# Side-chain changes in a minibinder against acyl carrier protein

The target is acyl carrier protein from Boreoeutheria.

Target sequence: MLVLEQPAQSRALLDGRIKDRVLYVLKLFDKTDPEKLSVNSHFMKDLGLDSLDQVEMTMAMEDEFVFEIPDTDAEKLMCPQEIVDYMAEKKDVYE

Starting binder sequence: PSDRELLRMLIRYYGERHVAKFGRFIARHGISDAAVFRRAKERFPSVSDDEARRMVALIKAAGQ

Here is the predicted structure of the unmutated complex.
Amino acid sequence: MLVLEQPAQSRALLDGRIKDRVLYVLKLFDKTDPEKLSVNSHFMKDLGLDSLDQVEMTMAMEDEFVFEIPDTDAEKLMCPQEIVDYMAEKKDVYE
Amino acid sequence: PSDRELLRMLIRYYGERHVAKFGRFIARHGISDAAVFRRAKERFPSVSDDEARRMVALIKAAGQ
Repeated sequence: MLVLEQPAQSRALLDGRIKDRVLYVLKLFDKTDPEKLSVNSHFMKDLGLDSLDQVEMTMAMEDEFVFEIPDTDAEKLMCPQEIVDYMAEKKDVYE
Repeated sequence: PSDRELLRMLIRYYGERHVAKFGRFIARHGISDAAVFRRAKERFPSVSDDEARRMVALIKAAGQ
């Protein structure tokens, strides 16, 4: 059985797949304007989300990745790229 | 609907661990009852004002 794999680029592929999933969840979030969404868009300053939106968005990420994000970590994630980096670090721990 | 039934609605929508997480976040960041009430009405538009206020109390209790 052959699957398309890029073994020399495993971490980069994982980060790319995580980025796609993070952006997918954010595009489904009802308060996110998809035309303003980029990996570096600040949730509150650029996307206009409030604190409760941030909590609900973090919950959606936990559901997508089946992974708990401690409240103290979640409050530090201010743009999609920071979520991507966080998930990449934590997924490496689980293998 | 009883408080138990309202809590069941919250758990069905958010998940049990997420209701508790919501409550802890509210307490940690000092989120006003009015803001939580507005979100409850937004997510559950058919509940009455009294039911939404009871949902706010249930969420806060779950975070303790």

All structures and effects on binding are computed by a model rather than measured.

## R28→Y/E42→D

R28→Y/E42→D is predicted to weaken binding. In the starting binder, R28 on helix 2 forms a salt bridge with target E75, while E42 on helix 3 pairs with target K31 close to the like-charged D30. Tyrosine removes a positive charge and aspartate shortens the acid's reach. Either could matter, but the candidate has no reliable modelled pose. The starting design remains the incumbent.

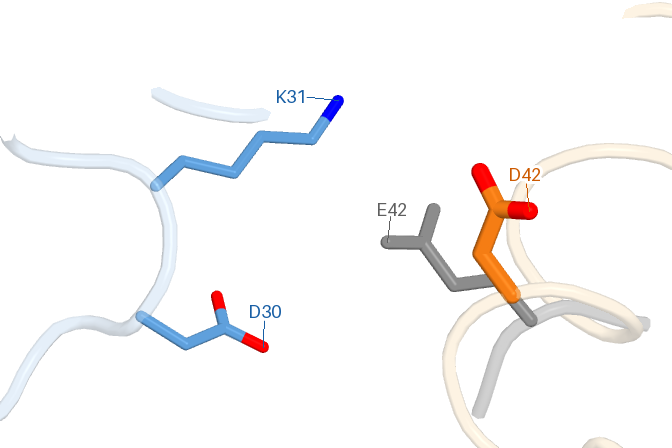
Binder E42→D beside target D30 and K31, with the old side chain in gray, the new one in orange and target residues in blue. Here and below, any dashes link polar atoms that lie close in one sampled model; some don't hold up in repeat predictions, and the text doesn't count them.

## E42→Y/R43→Y

Predicted affinity falls with E42→Y/R43→Y. These helix 3 neighbours normally match opposite charges on the target, E42 with its K31 and R43 with its D30 and E56. Neutral tyrosines cannot form such salt bridges, a likely cause of the loss, although their own placement is uncertain.

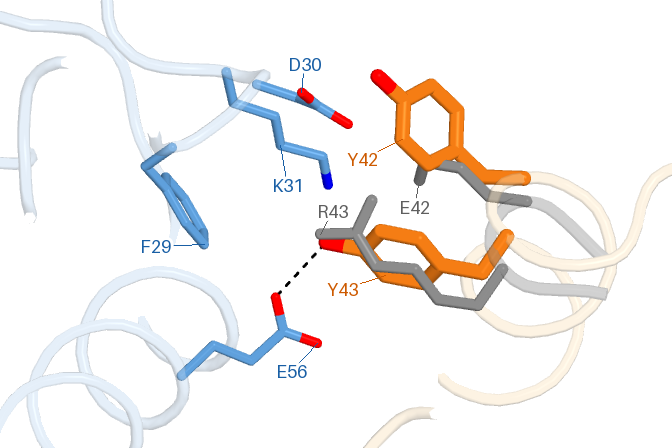
Binder E42→Y/R43→Y with target F29, D30, K31 and E56.

## Y14→V

Y14→V is predicted to be deleterious. From helix 1, binder Y14 hydrogen-bonds to target E56 and lies against E56 and M59. The candidate cannot be placed with confidence, but valine has neither the hydroxyl nor the reach of the ring, which suggests that at least one of these features is useful.

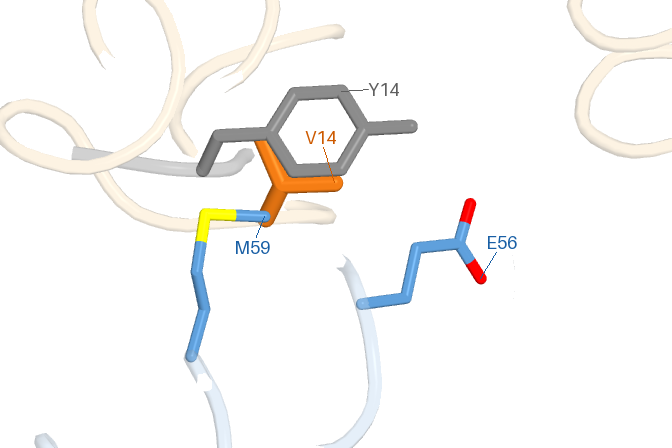
Binder Y14→V with target E56 and M59.

## L7→R/R38→A

L7→R/R38→A gives a predicted gain, and the candidate becomes the incumbent. Neither binder position, 7 on helix 1 or 38 on helix 3, touches the target consistently before or after the change. The contacts therefore do not explain the gain, and it cannot be assigned to either change.

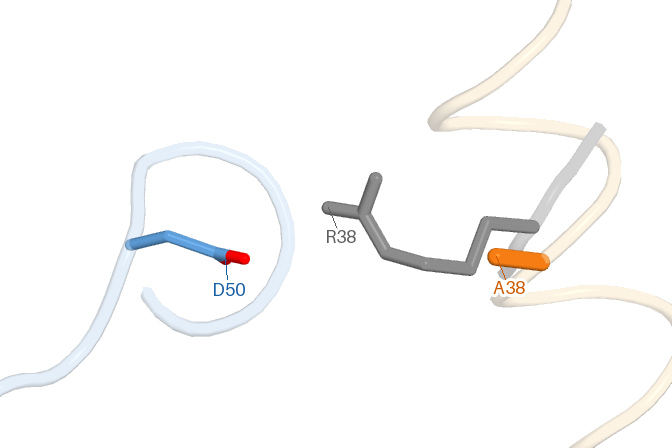
Binder R38→A with target D50.

## F25→Q/R39→K

F25→Q/R39→K is predicted to be neutral and is not carried forward. On helix 2, binder F25 rests on target S51 and V55. Glutamine keeps the V55 contact, meets target D71 and hydrogen-bonds to its backbone. On helix 3, binder K39 retains the arginine's salt bridges to target D53 and E56 and its contact with L52, but loses the bridge to D50. Elsewhere, binder F22, R24 and I26 gain packing against target E56, D71 and L52, respectively. The gains and losses may roughly cancel.

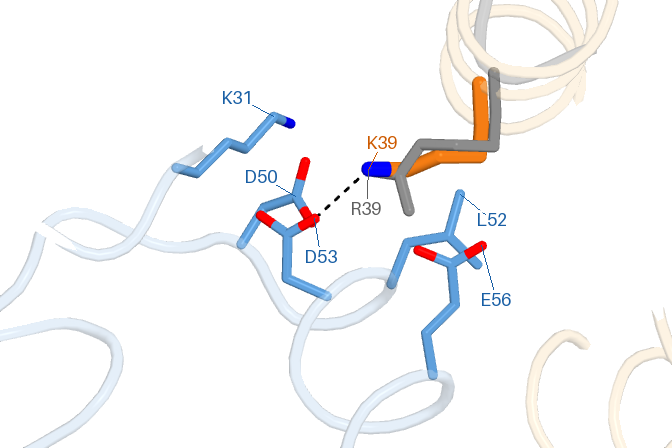
Binder R39→K with target K31, D50, L52, D53 and E56.

## K21→N/R43→Q

Predicted affinity decreases sharply with K21→N/R43→Q. Binder K21, on helix 2, bridges target E62 and D71 and hydrogen-bonds to the I69 backbone, while binder R43 pairs with target D30 and E56. No dependable pose emerges for the candidate. Neutral amides probably weaken the attraction to these acidic patches, though the share of each change is unknown.

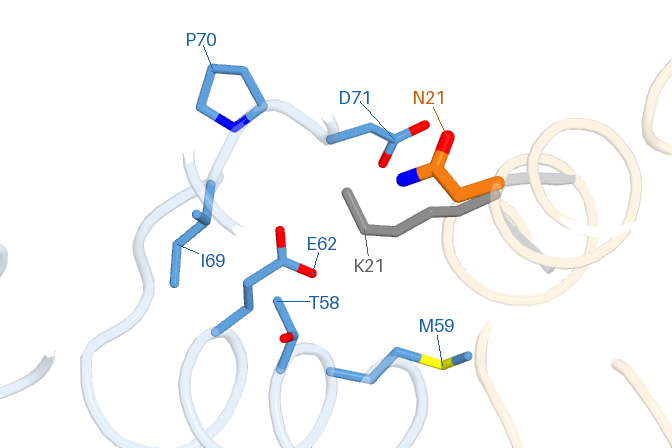
Binder K21→N, laid onto the incumbent's pose, with target residues including E62, I69 and D71.

## K21→R

K21→R produces a predicted loss. Arginine preserves the lysine's links to target E62, D71 and the I69 backbone, and adds packing on M59, so the contacts offer no clear explanation. The broader guanidinium group may fit this site less well than a compact amine.

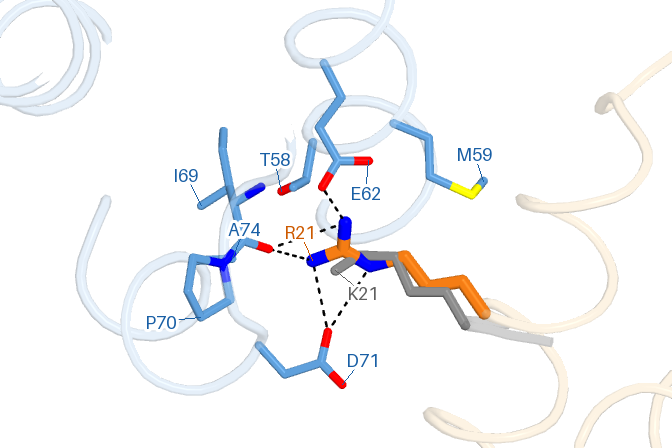
Binder K21→R with target residues including M59, E62, I69 and D71.

## H18→R

H18→R is predicted to weaken binding. Binder H18, on helix 2, lies against target M59 and hydrogen-bonds to E62. Arginine keeps the packing, bonds to the M59 backbone and forms salt bridges with target E62 and D63. However, binder R17 loses its own bridge to E62, suggesting that the adjacent arginines compete for the same acid.

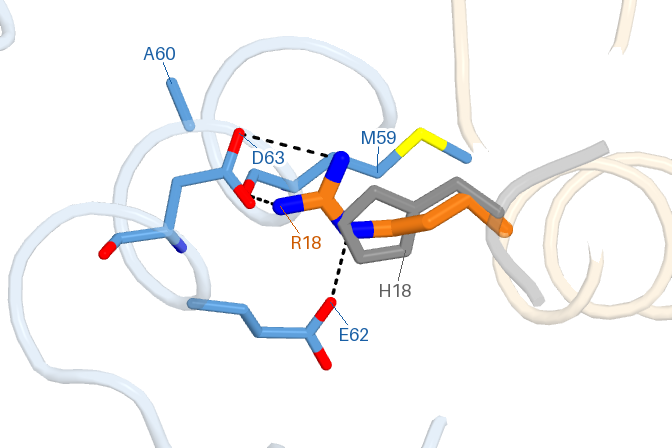
Binder H18→R with target M59, A60, E62 and D63.

## I31→L/E42→R

A large predicted loss follows I31→L/E42→R. Binder I31 sits in a loop against target L52, and leucine keeps its hydrophobic character with different branching. Arginine at binder position 42 replaces the acidic partner of target K31 with a like charge. Repulsion is a plausible cause, but the pose is uncertain and neither change is isolated.

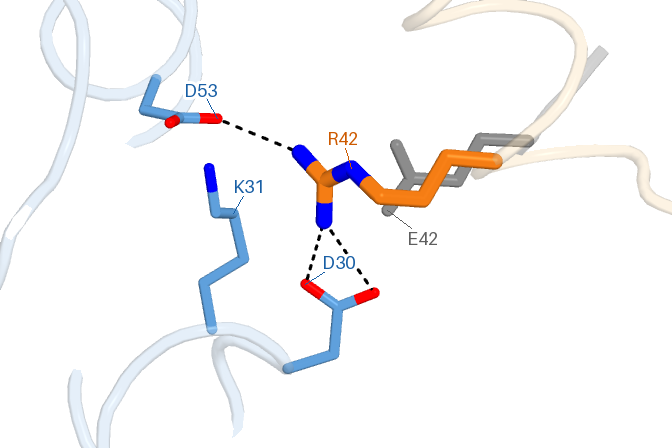
Binder E42→R with target D30, K31 and D53.

## I31→V/A35→F

With I31→V/A35→F, predicted affinity falls. The shorter binder V31 loses contact with target L52, while F35 on helix 3 covers target D50 and L52, where alanine only grazed the leucine. Binder K21, F22 and F25 gain packing, but Y14 loses its hydrogen bond to target E56. The added bulk may shift the interface in a way that extra packing does not repay.

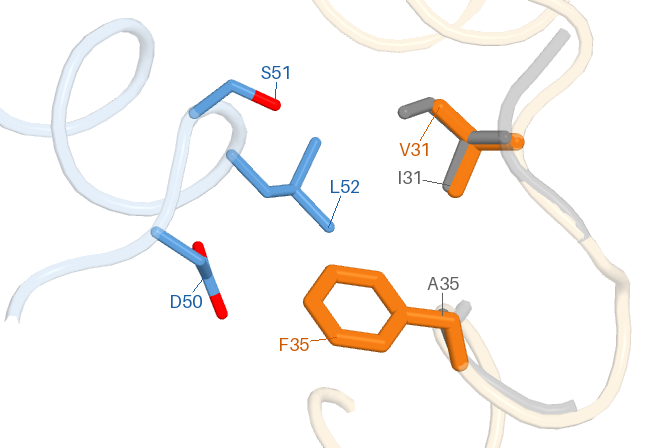
Binder I31→V/A35→F with target D50, S51 and L52.

## R24→E

R24→E is predicted to be deleterious. In the incumbent, R24 on helix 2 only brushes target D71. Glutamate makes no lasting contact, and binder K21 loses its salt bridge to D71. A negative charge here probably repels the target's acid or draws the lysine away from it.

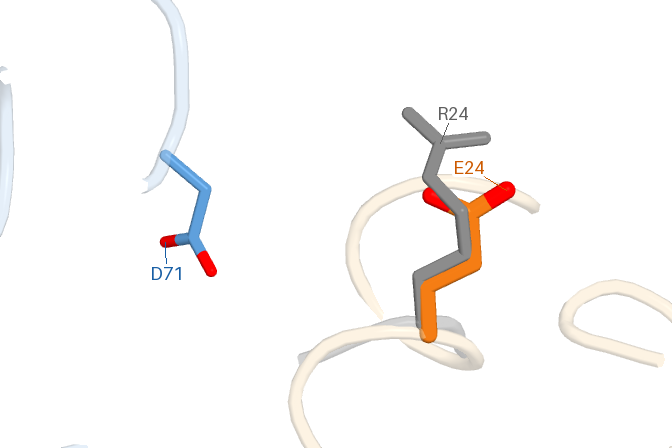
Binder R24→E with target D71.

## I26→V/H29→Q

Predicted affinity rises with I26→V/H29→Q, and both helix 2 changes join the incumbent. Binder V26 lightly touches target L52, whereas isoleucine had no consistent contact. Binder Q29 trades the histidine's hydrogen bond to target E75 for glancing contacts with S51 and E75, and binder F22 loses its packing on target V55. These contacts do not account for the gain or show which change supplies it.

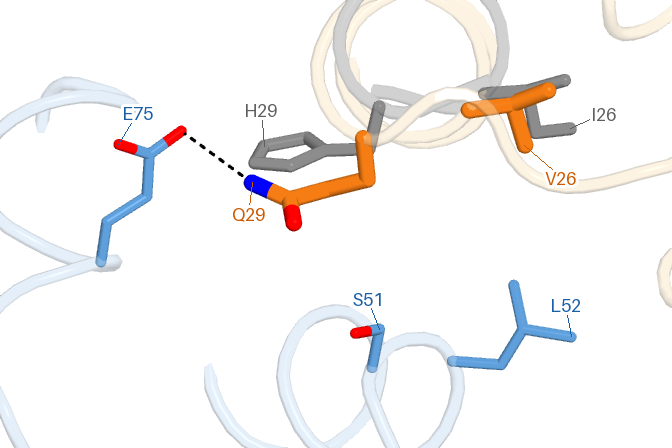
Binder I26→V/H29→Q with target S51, L52 and E75.

## F22→G/E42→Q

F22→G/E42→Q is predicted to weaken binding greatly. Binder F22, on helix 2, covers the hydrophobic target residues L52 and M59. Glycine removes that cover and tends to destabilize helices, while glutamine at binder position 42 gives up the salt bridge to target K31. Both changes may contribute, and the candidate yields no trustworthy pose.

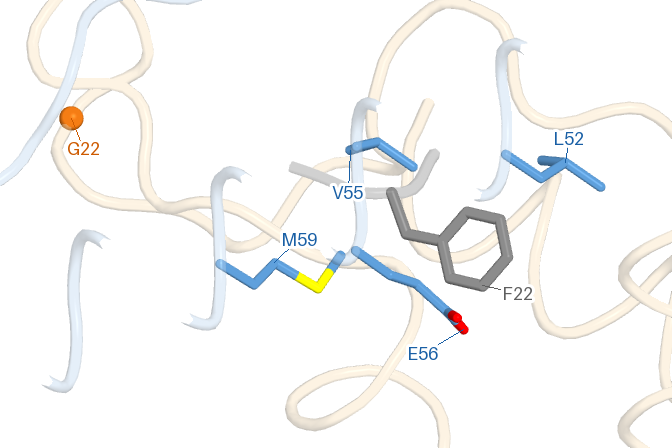
Binder F22→G, laid onto the incumbent's pose, with target L52, V55, E56 and M59.

## F22→W/F25→I

Predicted affinity decreases with F22→W/F25→I. Binder W22 meets target L52 and M59 as phenylalanine did, and binder I25 keeps target V55 while exchanging S51 for D71. With the contacts so similar, the cause is unclear, although side-chain shape may play a part.

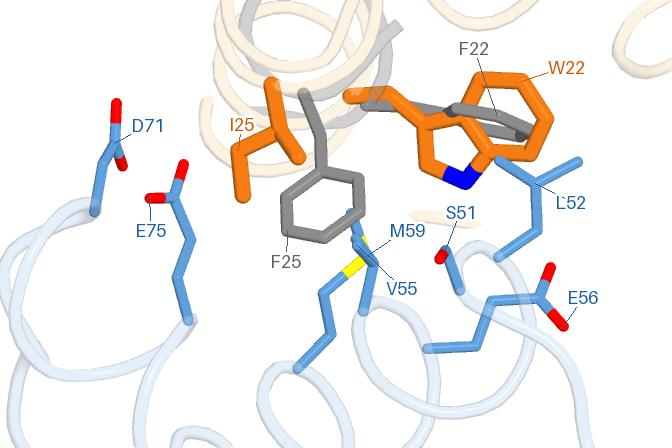
Binder F22→W/F25→I with target residues including S51, L52, V55, M59 and D71.

## H18→P/Q29→H

H18→P/Q29→H is predicted to be strongly deleterious. Proline removes the side chain that engages target M59 and E62, and it lacks the backbone NH that helps hold helix 2 together. Q29→H restores the binder's starting residue near target E75. Proline is the likelier cause on chemical grounds, but the changes are not separated and the pose is unresolved.

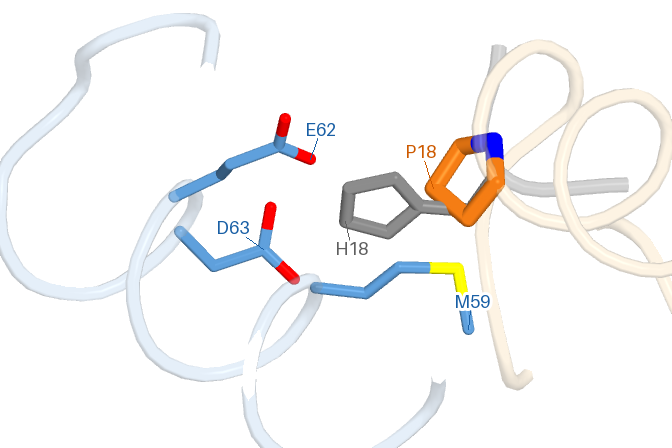
Binder H18→P with target M59, E62 and D63.

## F22→W

On its own, F22→W causes a large predicted loss. Tryptophan still contacts target L52 and M59 and adds E56, so no missing contact explains the result. The larger ring may crowd a site that suits phenylalanine. The loss is milder when F25→I accompanies it, perhaps because a smaller neighbour one helical turn away leaves more room.

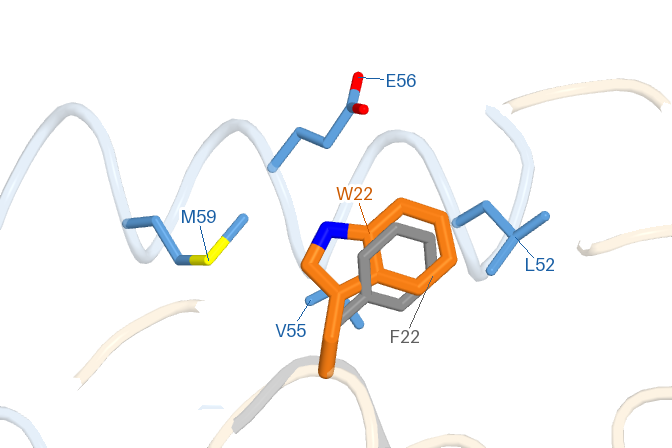
Binder F22→W with target L52, V55, E56 and M59.

## F25→W

F25→W is predicted to strengthen binding greatly, and the candidate becomes the incumbent. Where phenylalanine touched target S51 and V55, tryptophan spreads across Q54, V55, D71, A74 and E75. It also hydrogen-bonds to the side chain and backbone of target S51. The indole offers a broader surface and an NH donor that phenylalanine lacks, which together probably explain the gain.

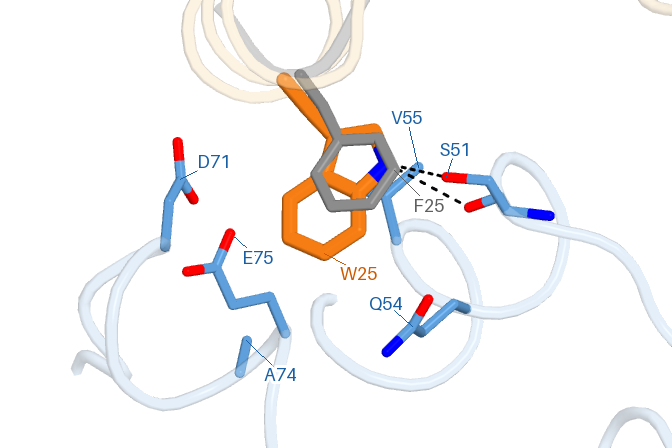
Binder F25→W with target S51, Q54, V55, D71, A74 and E75.

## R7→L/W25→F

Predicted affinity falls steeply with R7→L/W25→F. Binder position 7 has no steady contact with the target in either form. Binder F25 rests on target S51, Q54 and V55, but gives up the hydrogen bonding to S51 and the reach to D71, A74 and E75. Binder F22 regains target V55 and binder R24 bridges to target D71, apparently without compensating. Given the effect of F25→W alone, removing the indole probably drives much of the loss.

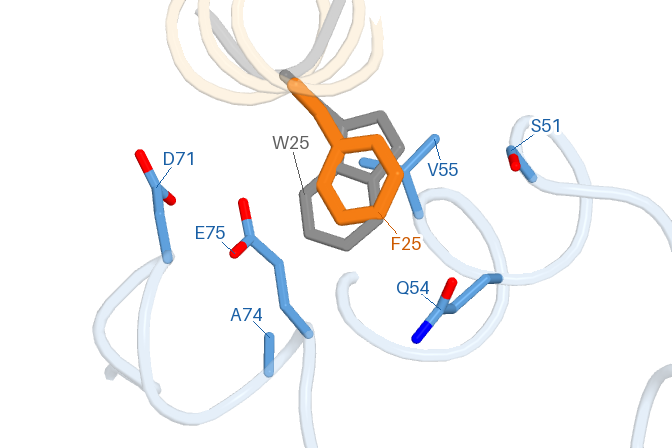
Binder W25→F with target S51, Q54, V55, D71, A74 and E75.

## H18→M/K21→Y

H18→M/K21→Y brings a large predicted loss, and the incumbent stands. Binder M18 stays against target M59 but loses the hydrogen bond to E62. Binder Y21 lies on target V55, P70 and D71 and bonds to the I69 and D71 backbones, without the lysine's salt bridges to E62 and D71. Binder R17 picks up target E68 and the I69 backbone, while binder F22 leaves target M59. The new contacts seem unable to replace the polar network around target E62.

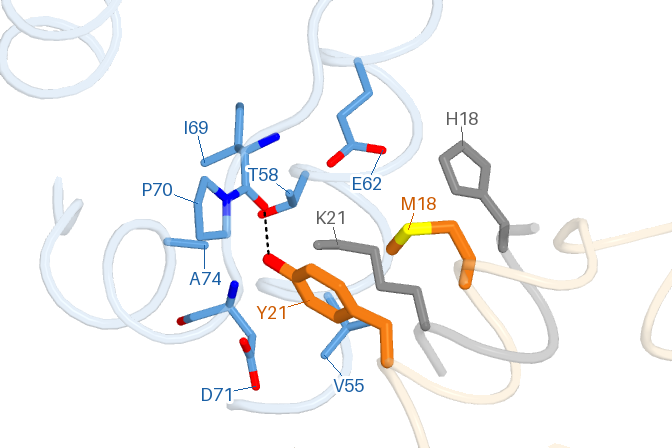
Binder H18→M/K21→Y with target residues including V55, E62, I69, P70 and D71.

## L7→R/F25→W/I26→V/H29→Q/R38→A

The best design overall carries L7→R/F25→W/I26→V/H29→Q/R38→A. Its predicted affinity is far above that of the starting design, and its interface is modelled with confidence.

Final binder sequence: PSDRELRRMLIRYYGERHVAKFGRWVARQGISDAAVFARAKERFPSVSDDEARRMVALIKAAGQ

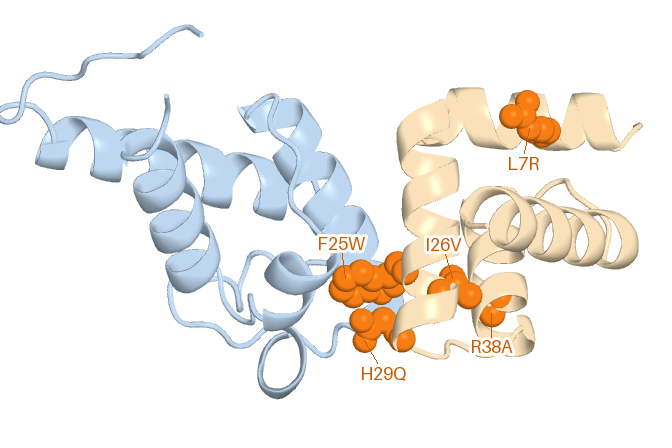
The whole final complex, with the target in pale blue, the binder in pale orange and side chains that differ from the start as orange spheres.

The predictions favor a binder that covers target L52, V55 and M59 with aromatic side chains of suitable size. The clearest preference is for tryptophan at binder position 25, where it combines broad packing with hydrogen bonding to target S51. Phenylalanine is favored over tryptophan at binder position 22, and tyrosine over valine at 14. Binder I31 adds packing on target L52.

Around this core, the predictions favor partners for the target's acids. Binder K21 spans target E62 and D71, with binder R17 and H18 also engaging E62. Binder R28 and Q29 meet target E75 in the final model. On helix 3, R39 and R43 serve target D30, D50, D53 and E56, while binder E42 pairs with target K31, although the evidence for these positions comes only from combined changes.

The predictions argue against stripping these charges, adding an acid at binder position 24, or placing glycine or proline on the contact face of helix 2. They also disfavor arginine at binder positions 18 and 21 and tryptophan at 22, where a larger side chain makes new contacts yet lowers predicted affinity.